Mutating a nanobody against a Pelotomaculum universal stress protein

The target is the universal stress protein from Pelotomaculum sp. PtaB.Bin104.

Target sequence: MYDKILVAFDNGNQSQKALDNAIKLARSLKSKISIVTSFNISDYTLSFGEVAVRKEIEDQTRSHIEEILKSAAEKVAQEGIEVNTEILYGTPGEAIAQYAKDKNVNLIVIGSNNRNAIGRMFLGSVSNYVVHHAQRPVLVIRE

Starting nanobody, numbered sequentially along the chain: QVQLVESGGGLVQPGRSLRLSCAASGYIFNFAYMAWYRQAPGKQRELVASIVGENFTKYADSVKGRFTISRDNGKNTVYLQMNSLKPEDTAVYYCNVAGRSYWGQGTQVTVSS

Backbone model:
């Protein structure tokens, strides 16, 4: 039984569909949901010498993500499903896979992500990494 | 130092569209919080839309469905696509980085028949 479901969430259209699918599964399976997003601080390009300004930028960025995750969690909680949220730091795909292992997640639900120049759906770098390297079942939501 | 330059404002008729741009100079961060605010005469400055990273967007209720915030990290630019403009959208529009620390000079949007 899939007792713990992890949703990789970046607020994009595909991750919203992944969350919706995870909610449906959790209702049927009486599962818990963890909503996680990945946040790699090393992707920041900073031009400042001021530590306080860098901290302000990081704090505002974190607060914004937390507000959106809280809204996603409220959607899950409205369905009577136990939910938690987590911001994962580091390289996105690696962080998601490691979190799933560390928390004994039973299923990872993730969106397929991007379209190429002709509009075809394909795996983004994060979902591709998770599919290939996670040691847990992965459900990829395409539409 | 980060400098923010807004552009794209103007006078338009109700129902039309405008696209605002906020060009940032200095090294801007791919996932940093960036936002559009507006201030109408005699009113407080209000948040219109904000974005972190690529998809973490939020909108004021008054603009949901009509306005879209986006960014091009390759150009250090944030955009506000404003569709179906109404007279109540008339304001000076400002972009912002890091909450209160960095503001542009603003660009005027006037929606008038």
């Amino acid at each position: 039984m899939y007792d713990k479901i992890l949703v990789a969430f970046d607020n994009g259209n595909q991750s919203q569909k992944a969350l919706d699918n995870a909610i449906k599964l959790a209702r049927s399976l009486k599962s818990k949901i963890s909503i996680v997003t990945s946040f790699n601080i090393s992707d920041y390009t900073l031009s400042f010498g001021e530590v306080a300004v860098r901290k302000e930028i990081e704090d505002q960025t974190r607060s914004h993500i937390e507000e959106i995750l809280k809204s996603a969690a409220e959607k899950v909680a409205q369905e009577g499903i136990e939910v938690n949220t987590e911001i994962l730091y580091g390289t996105p795909g690696e962080a998601i896979a490691q979190y799933a292992k560390d928390k004994n997640v039973n299923l990872i639900v993730i969106g397929s992500n991007n379209r190429n120049a002709i509009g075809r759906m394909f795996l983004g770098s994060v979902s591709n990494y998770v599919v290939h390297h996670a040691q847990r079942p992965v459900l990829v939501i395409r539409e | 130092q980060v400098q923010l330059v807004e552009s794209g404002g103007g006078l338009v008729q109700p129902g039309r569209s405008l696209r605002l741009s906020c060009a940032a100079s200095g090294y801007i961060f791919n996932f940093a919080y960036m936002a559009w605010y507006r201030q109408a005469p005699g009113k407080q400055r209000e948040l219109v839309a904000s974005i972190v990273g690529e998809n973490f967007t939020k909108y004021a209720d008054s603009v949901k469905g009509r306005f879209t915030i986006s960014r091009d990290n390759g150009k250090n630019t944030v955009y506000l696509q404003m569709n179906s403009l109404k007279p109540e959208d008339t304001a000076v529009y400002y972009c912002n980085v890091a909450g209160r620390s960095y503001w542009g000079q603003g660009t005027q949007v006037t929606v008038s028949s």

Nothing here was made or tested; all structures and binding outcomes are predictions.

The first trial was Phe56Leu in the nanobody's CDR2. Phe56 lay against target Asp10, Asn11, Thr37, Ile65 and Ile68, with a backbone hydrogen bond to His64. Put simply, the mutation was predicted to make the nanobody stick much less tightly. No reliable binding pose emerged. Leucine is hydrophobic too, so the site probably needed the ring's size and flat shape.

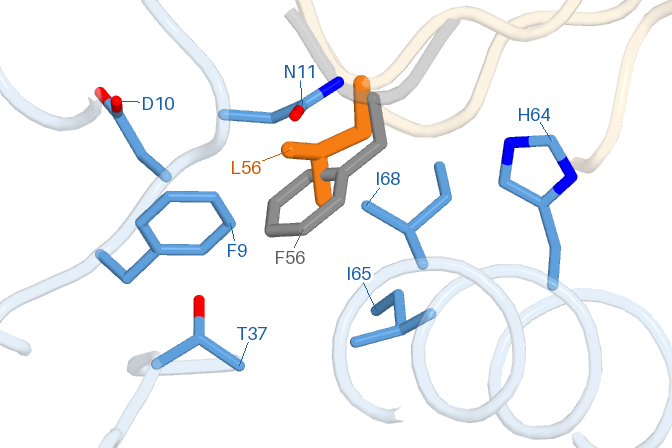
Phe56Leu overlaid on the earlier pose near target Asp10, Thr37, Ile65 and Ile68, with the old side chain gray, the new one orange and target residues blue. The close-ups each come from a single predicted structure, whose polar contacts are dashed; the text counts only contacts that most of the models share.

Phe56Thr + Gly99Ala changed the same ring along with a CDR3 glycine that grazed target Glu56 and Gln60. The variant behaved in the model as a badly compromised binder. Its placement was uncertain, and given the leucine result, losing the ring could have been enough.

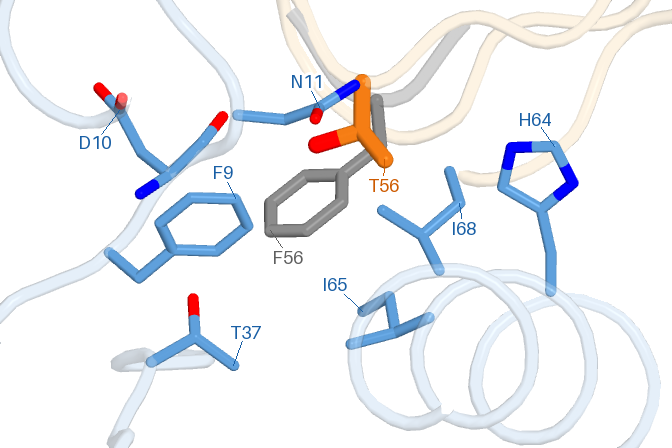
Phe56Thr overlaid on the earlier pose near target Asn11, Ile65 and Ile68.

Ala98Leu + Arg100Glu + Ser101Asp altered CDR3, where Ala98 rested on target Ile57, Arg100 brushed target Glu56 and Ser101 had no steady partner. Given these mutations, the model expected diminished binding. It found no convincing pose. The new acids may have repelled target Glu56, or leucine may have crowded the helix.

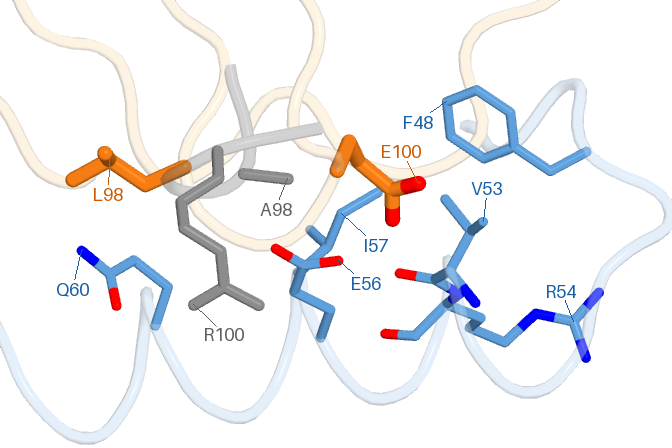
Arg100Glu and Ala98Leu overlaid on the earlier pose near target Glu56, Ile57 and Gln60.

Tyr27His + Val52Ser + Phe56Arg replaced the CDR2 ring, a CDR1 tyrosine touching target Thr45 and Ser47, and a CDR2 valine sitting against target Thr61, His64 and Ile65. Under these mutations, predicted binding was far worse. No dependable complex formed, plausibly because polar groups had replaced CDR2's nonpolar surface.

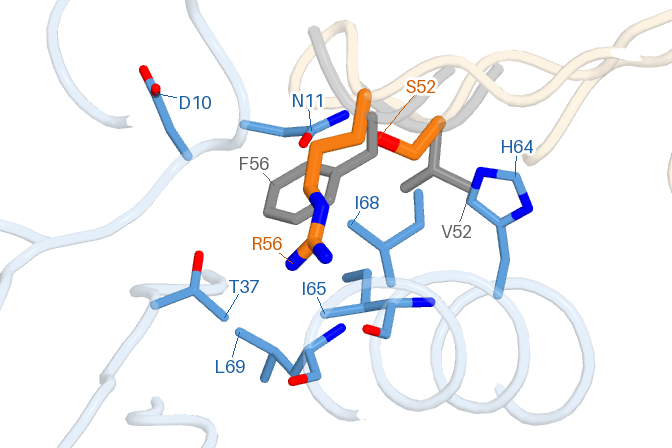
Phe56Arg and Val52Ser overlaid on the earlier pose near target His64, Ile65 and Ile68.

Lys58Arg changed a CDR2 lysine that leaned on target His64 and formed a salt bridge with Glu67. With this mutation, the modelled association seemed to deteriorate sharply. The pose became unreliable although the charge was kept. Arginine's broader tip may have fitted poorly, but the contacts offered no explanation.

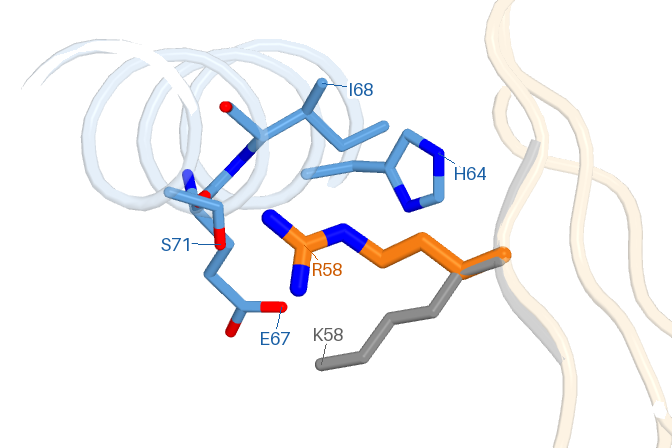
Lys58Arg overlaid on the earlier pose near target His64, Glu67 and Ile68.

Next came Ile28Thr + Phe31Tyr + Thr57Ile. In CDR1, Ile28 skimmed target Thr45 and Phe31 contacted target Asp43 and Tyr44; in CDR2, Thr57 lightly touched target Asn11, His64 and Ile68. Put simply, the set was predicted to make the nanobody stick more tightly, and it became the best design so far.

Tyr31 stayed against target Tyr44, Thr28 brushed target Ser47, and the binder's Ile57 kept threonine's light contacts. Binder Asn30 also settled onto target Tyr44, and binder Gly99 gained a backbone hydrogen bond to target Gln60. The loops may have seated better, though no single mutation could be credited.

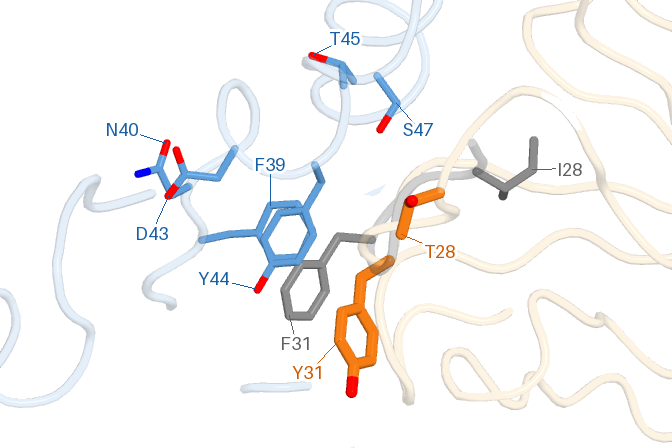
Phe31Tyr and Ile28Thr near target Asp43, Tyr44, Thr45 and Ser47.

On that design, Val52Ser + Asn55Ser + Ser101Lys was tried. Val52 now also reached target Phe39, Asn55 in CDR2 lay along target Asn11 and Gly12, and Ser101 touched target Val53 and hydrogen-bonded to Glu56. The variant behaved computationally as a severely weakened binder. It had no trustworthy pose. Serine at 52 may have left a hydrophobic gap, though the other mutations could also have contributed.

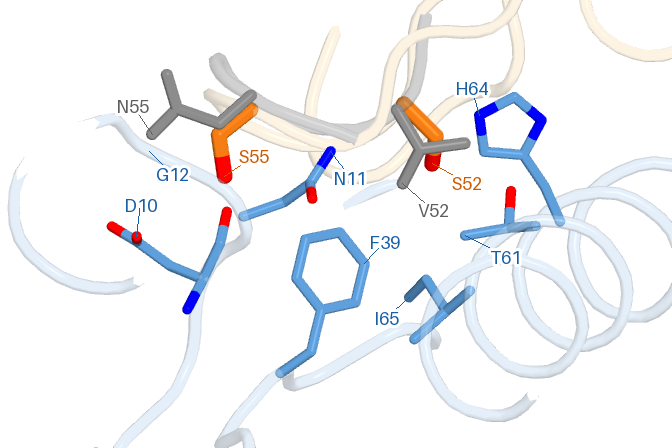
Val52Ser and Asn55Ser overlaid on the earlier pose near target Asn11, Phe39 and Ile65.

Val52Ile added one carbon to the valine nestled among target Phe39, Thr61, His64 and Ile65. Given this mutation, the model expected greatly diminished binding. Isoleucine reached target Tyr44 but lost Ile65. Despite some new contacts elsewhere, binder Asn30 left target Tyr44, and binder Tyr33 lost its hold on target His64 and its backbone hydrogen bond to Thr61. The extra bulk probably pushed these neighbours out of position.

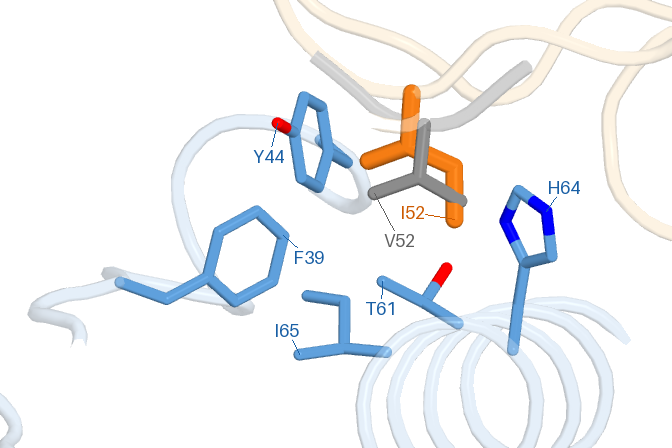
Val52Ile near target Phe39, Tyr44, Thr61, His64 and Ile65.

Ile57Thr + Ala98Gly restored the original threonine at a lightly contacting CDR2 position and trimmed the alanine that rested on target Ile57 and had a backbone hydrogen bond to Gln60. Under this pair, predicted binding was better, and both mutations were carried forward. Thr57 kept the same faint contacts, while Gly98 only skimmed target Glu56, Ile57 and Gln60. The contacts did not explain the gain; glycine may have let CDR3 relax.

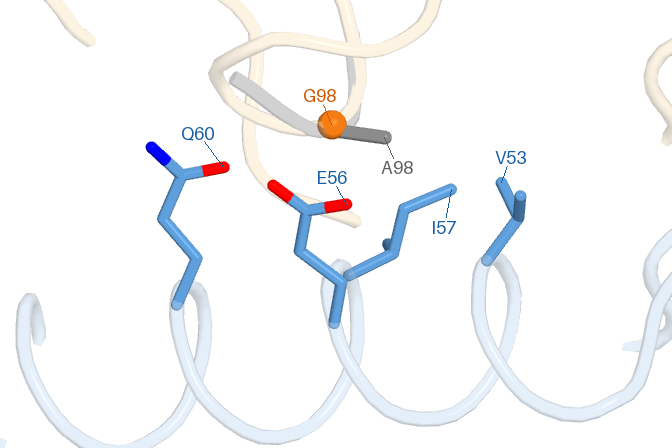
Ala98Gly near target Glu56, Ile57 and Gln60.

Asn30Lys + Ser50Thr changed a CDR1 residue now only grazing target Tyr44 and a CDR2 residue just touching target His64. With these mutations, the predicted association seemed to deteriorate greatly. The model could not place the variant confidently. Both replacements were larger, so even these light contacts may have had little room to spare.

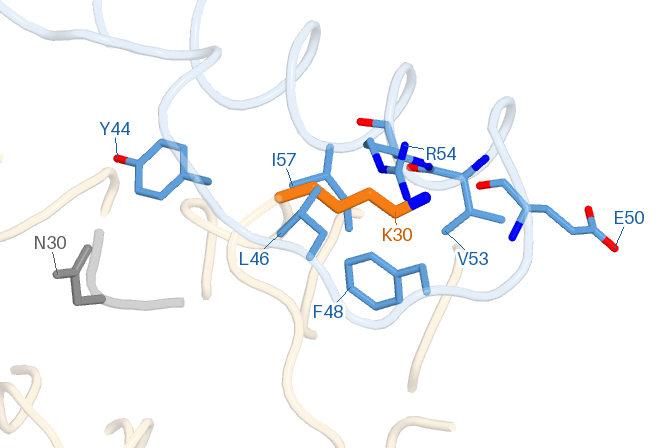
Asn30Lys overlaid on the earlier pose near target Tyr44, Phe48 and Arg54.

Tyr33Asp + Asn55Pro replaced the CDR1 tyrosine lying across target Gln60, Thr61 and His64, and the asparagine with a backbone hydrogen bond to target Asn11. Put simply, the pair was predicted to make the nanobody stick far less tightly. No credible pose remained. Aspartate lacks the ring's broad surface and proline constrains the backbone, so either could have been responsible.

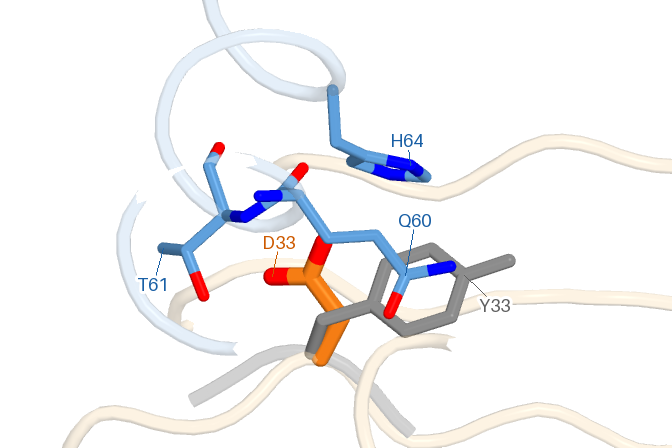
Tyr33Asp overlaid on the earlier pose near target Gln60, Thr61 and His64.

Tyr27Ile + Tyr33Trp + Arg100Gly changed that tyrosine again, along with Tyr27, now against target Leu46 and Phe48, and Arg100, which had a backbone hydrogen bond to target Glu56. The variant behaved in the model as a much poorer binder.

Ile27 kept only target Phe48. Trp33 touched and hydrogen-bonded to target His64 but lost Gln60 and Thr61, and Gly100 had no steady partner. Binder Val2 and Lys58 also let go of target Phe48 and Ile68, respectively. The loss was probably shared among several weakened contacts.

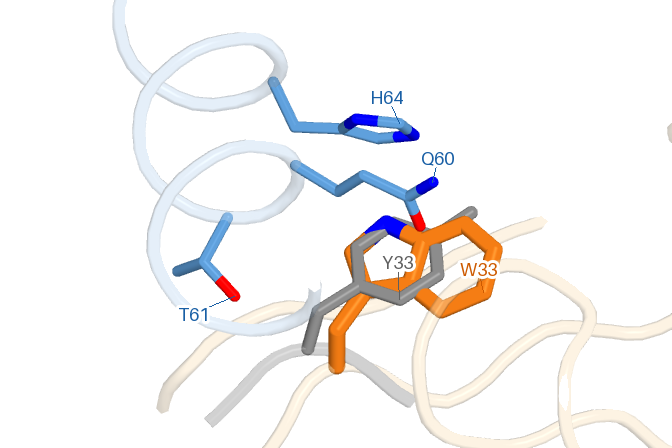
Tyr33Trp near target Gln60, Thr61 and His64.

Gly53His added a side chain where CDR2 just grazed target Phe39. Given this mutation, the model expected reduced binding. His53 did settle against target Phe39, and binder Tyr31 reached target Asp43, but binder Val52 lost target Phe39 and binder Tyr102 lost target Phe48. The new ring apparently displaced existing contacts.

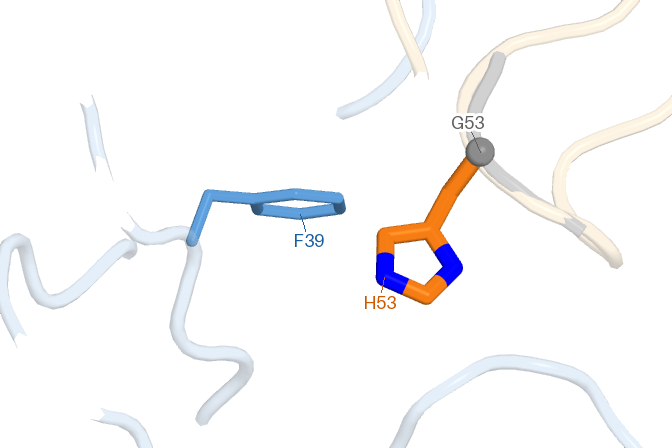
Gly53His beside target Phe39.

Gly26Ala + Ile51Leu + Phe56Tyr combined changes at light contacts, with target Ser47 and His64 respectively, and a hydroxyl on the ring facing target Thr37, Ile65 and Ile68. Under these mutations, predicted binding was much worse. The pose was uncertain. The hydroxyl may not have fitted a site suited to phenylalanine, but it was not tested alone.

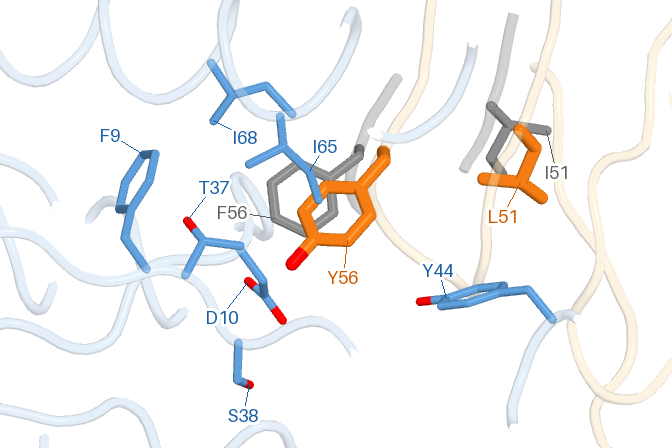
Phe56Tyr and Ile51Leu near target Phe9, Thr37, Ile65 and Ile68.

Ser101Phe replaced the CDR3 serine that hydrogen-bonded to target Glu56. With this mutation, the predicted association seemed to improve, and it was kept. The ring lay against target Ala52, Val53 and Glu56. Binder Asn30 gained a hydrogen bond to the backbone of target Tyr44, while binder Val2 lost target Phe48. Covering this partly hydrophobic helix face probably outweighed the serine's lost bond.

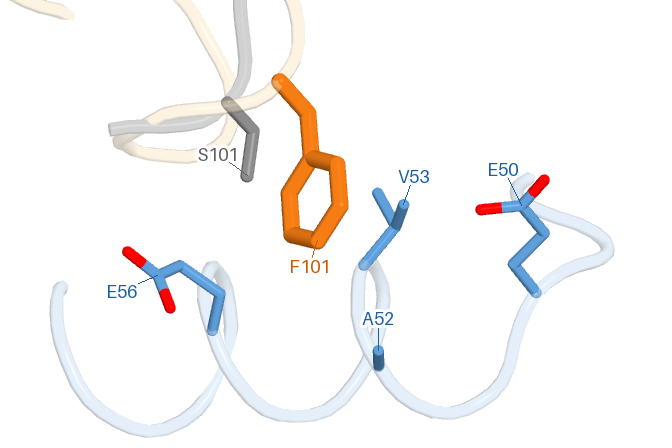
Ser101Phe near target Ala52, Val53 and Glu56.

The best design overall carried Ile28Thr + Phe31Tyr + Ala98Gly + Ser101Phe. It had a confidently modelled interface and was predicted to bind far better than the starting nanobody.

Final sequence: QVQLVESGGGLVQPGRSLRLSCAASGYTFNYAYMAWYRQAPGKQRELVASIVGENFTKYADSVKGRFTISRDNGKNTVYLQMNSLKPEDTAVYYCNVGGRFYWGQGTQVTVSS

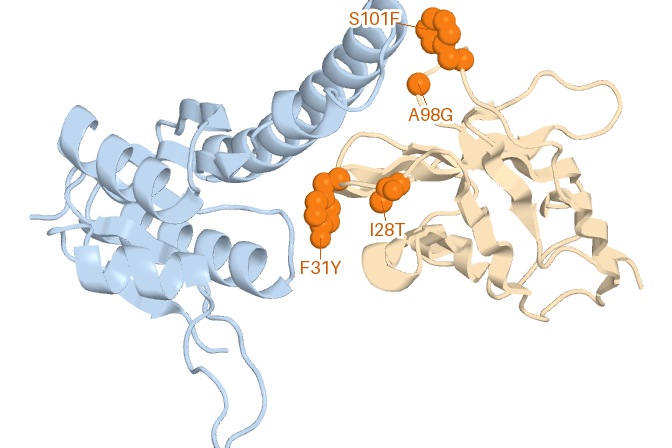
The final complex, with the target pale blue, the binder pale orange and side chains that differ from the start shown as orange spheres.

For this target, the predictions favored a closely fitted CDR2: phenylalanine at binder position 56 against target Ile65 and Ile68, valine at 52 against target Phe39 and Ile65, glycine at 53, and lysine at 58 paired with target Glu67. Even conservative substitutions at 52, 56 and 58 were heavily penalized on their own.

Around that core, the favored design had aromatic rings on the target's helices and Phe48 loop: binder Tyr33 across Gln60 to His64, Tyr31 on Tyr44, Tyr27 and Tyr102 on Phe48, and Phe101 on Ala52 and Val53. Binder Asn55 hydrogen-bonded to target Asp10 and Asn11, and binder Arg100 formed a salt bridge with target Glu56. Of these peripheral choices, only Phe101 was tested in isolation.

The predictions argued against extra bulk at binder positions 52 and 53 and against replacing Phe56. Less certainly, since these came only in combinations, they also disfavored serine at 52 and acidic CDR3 residues near target Glu56.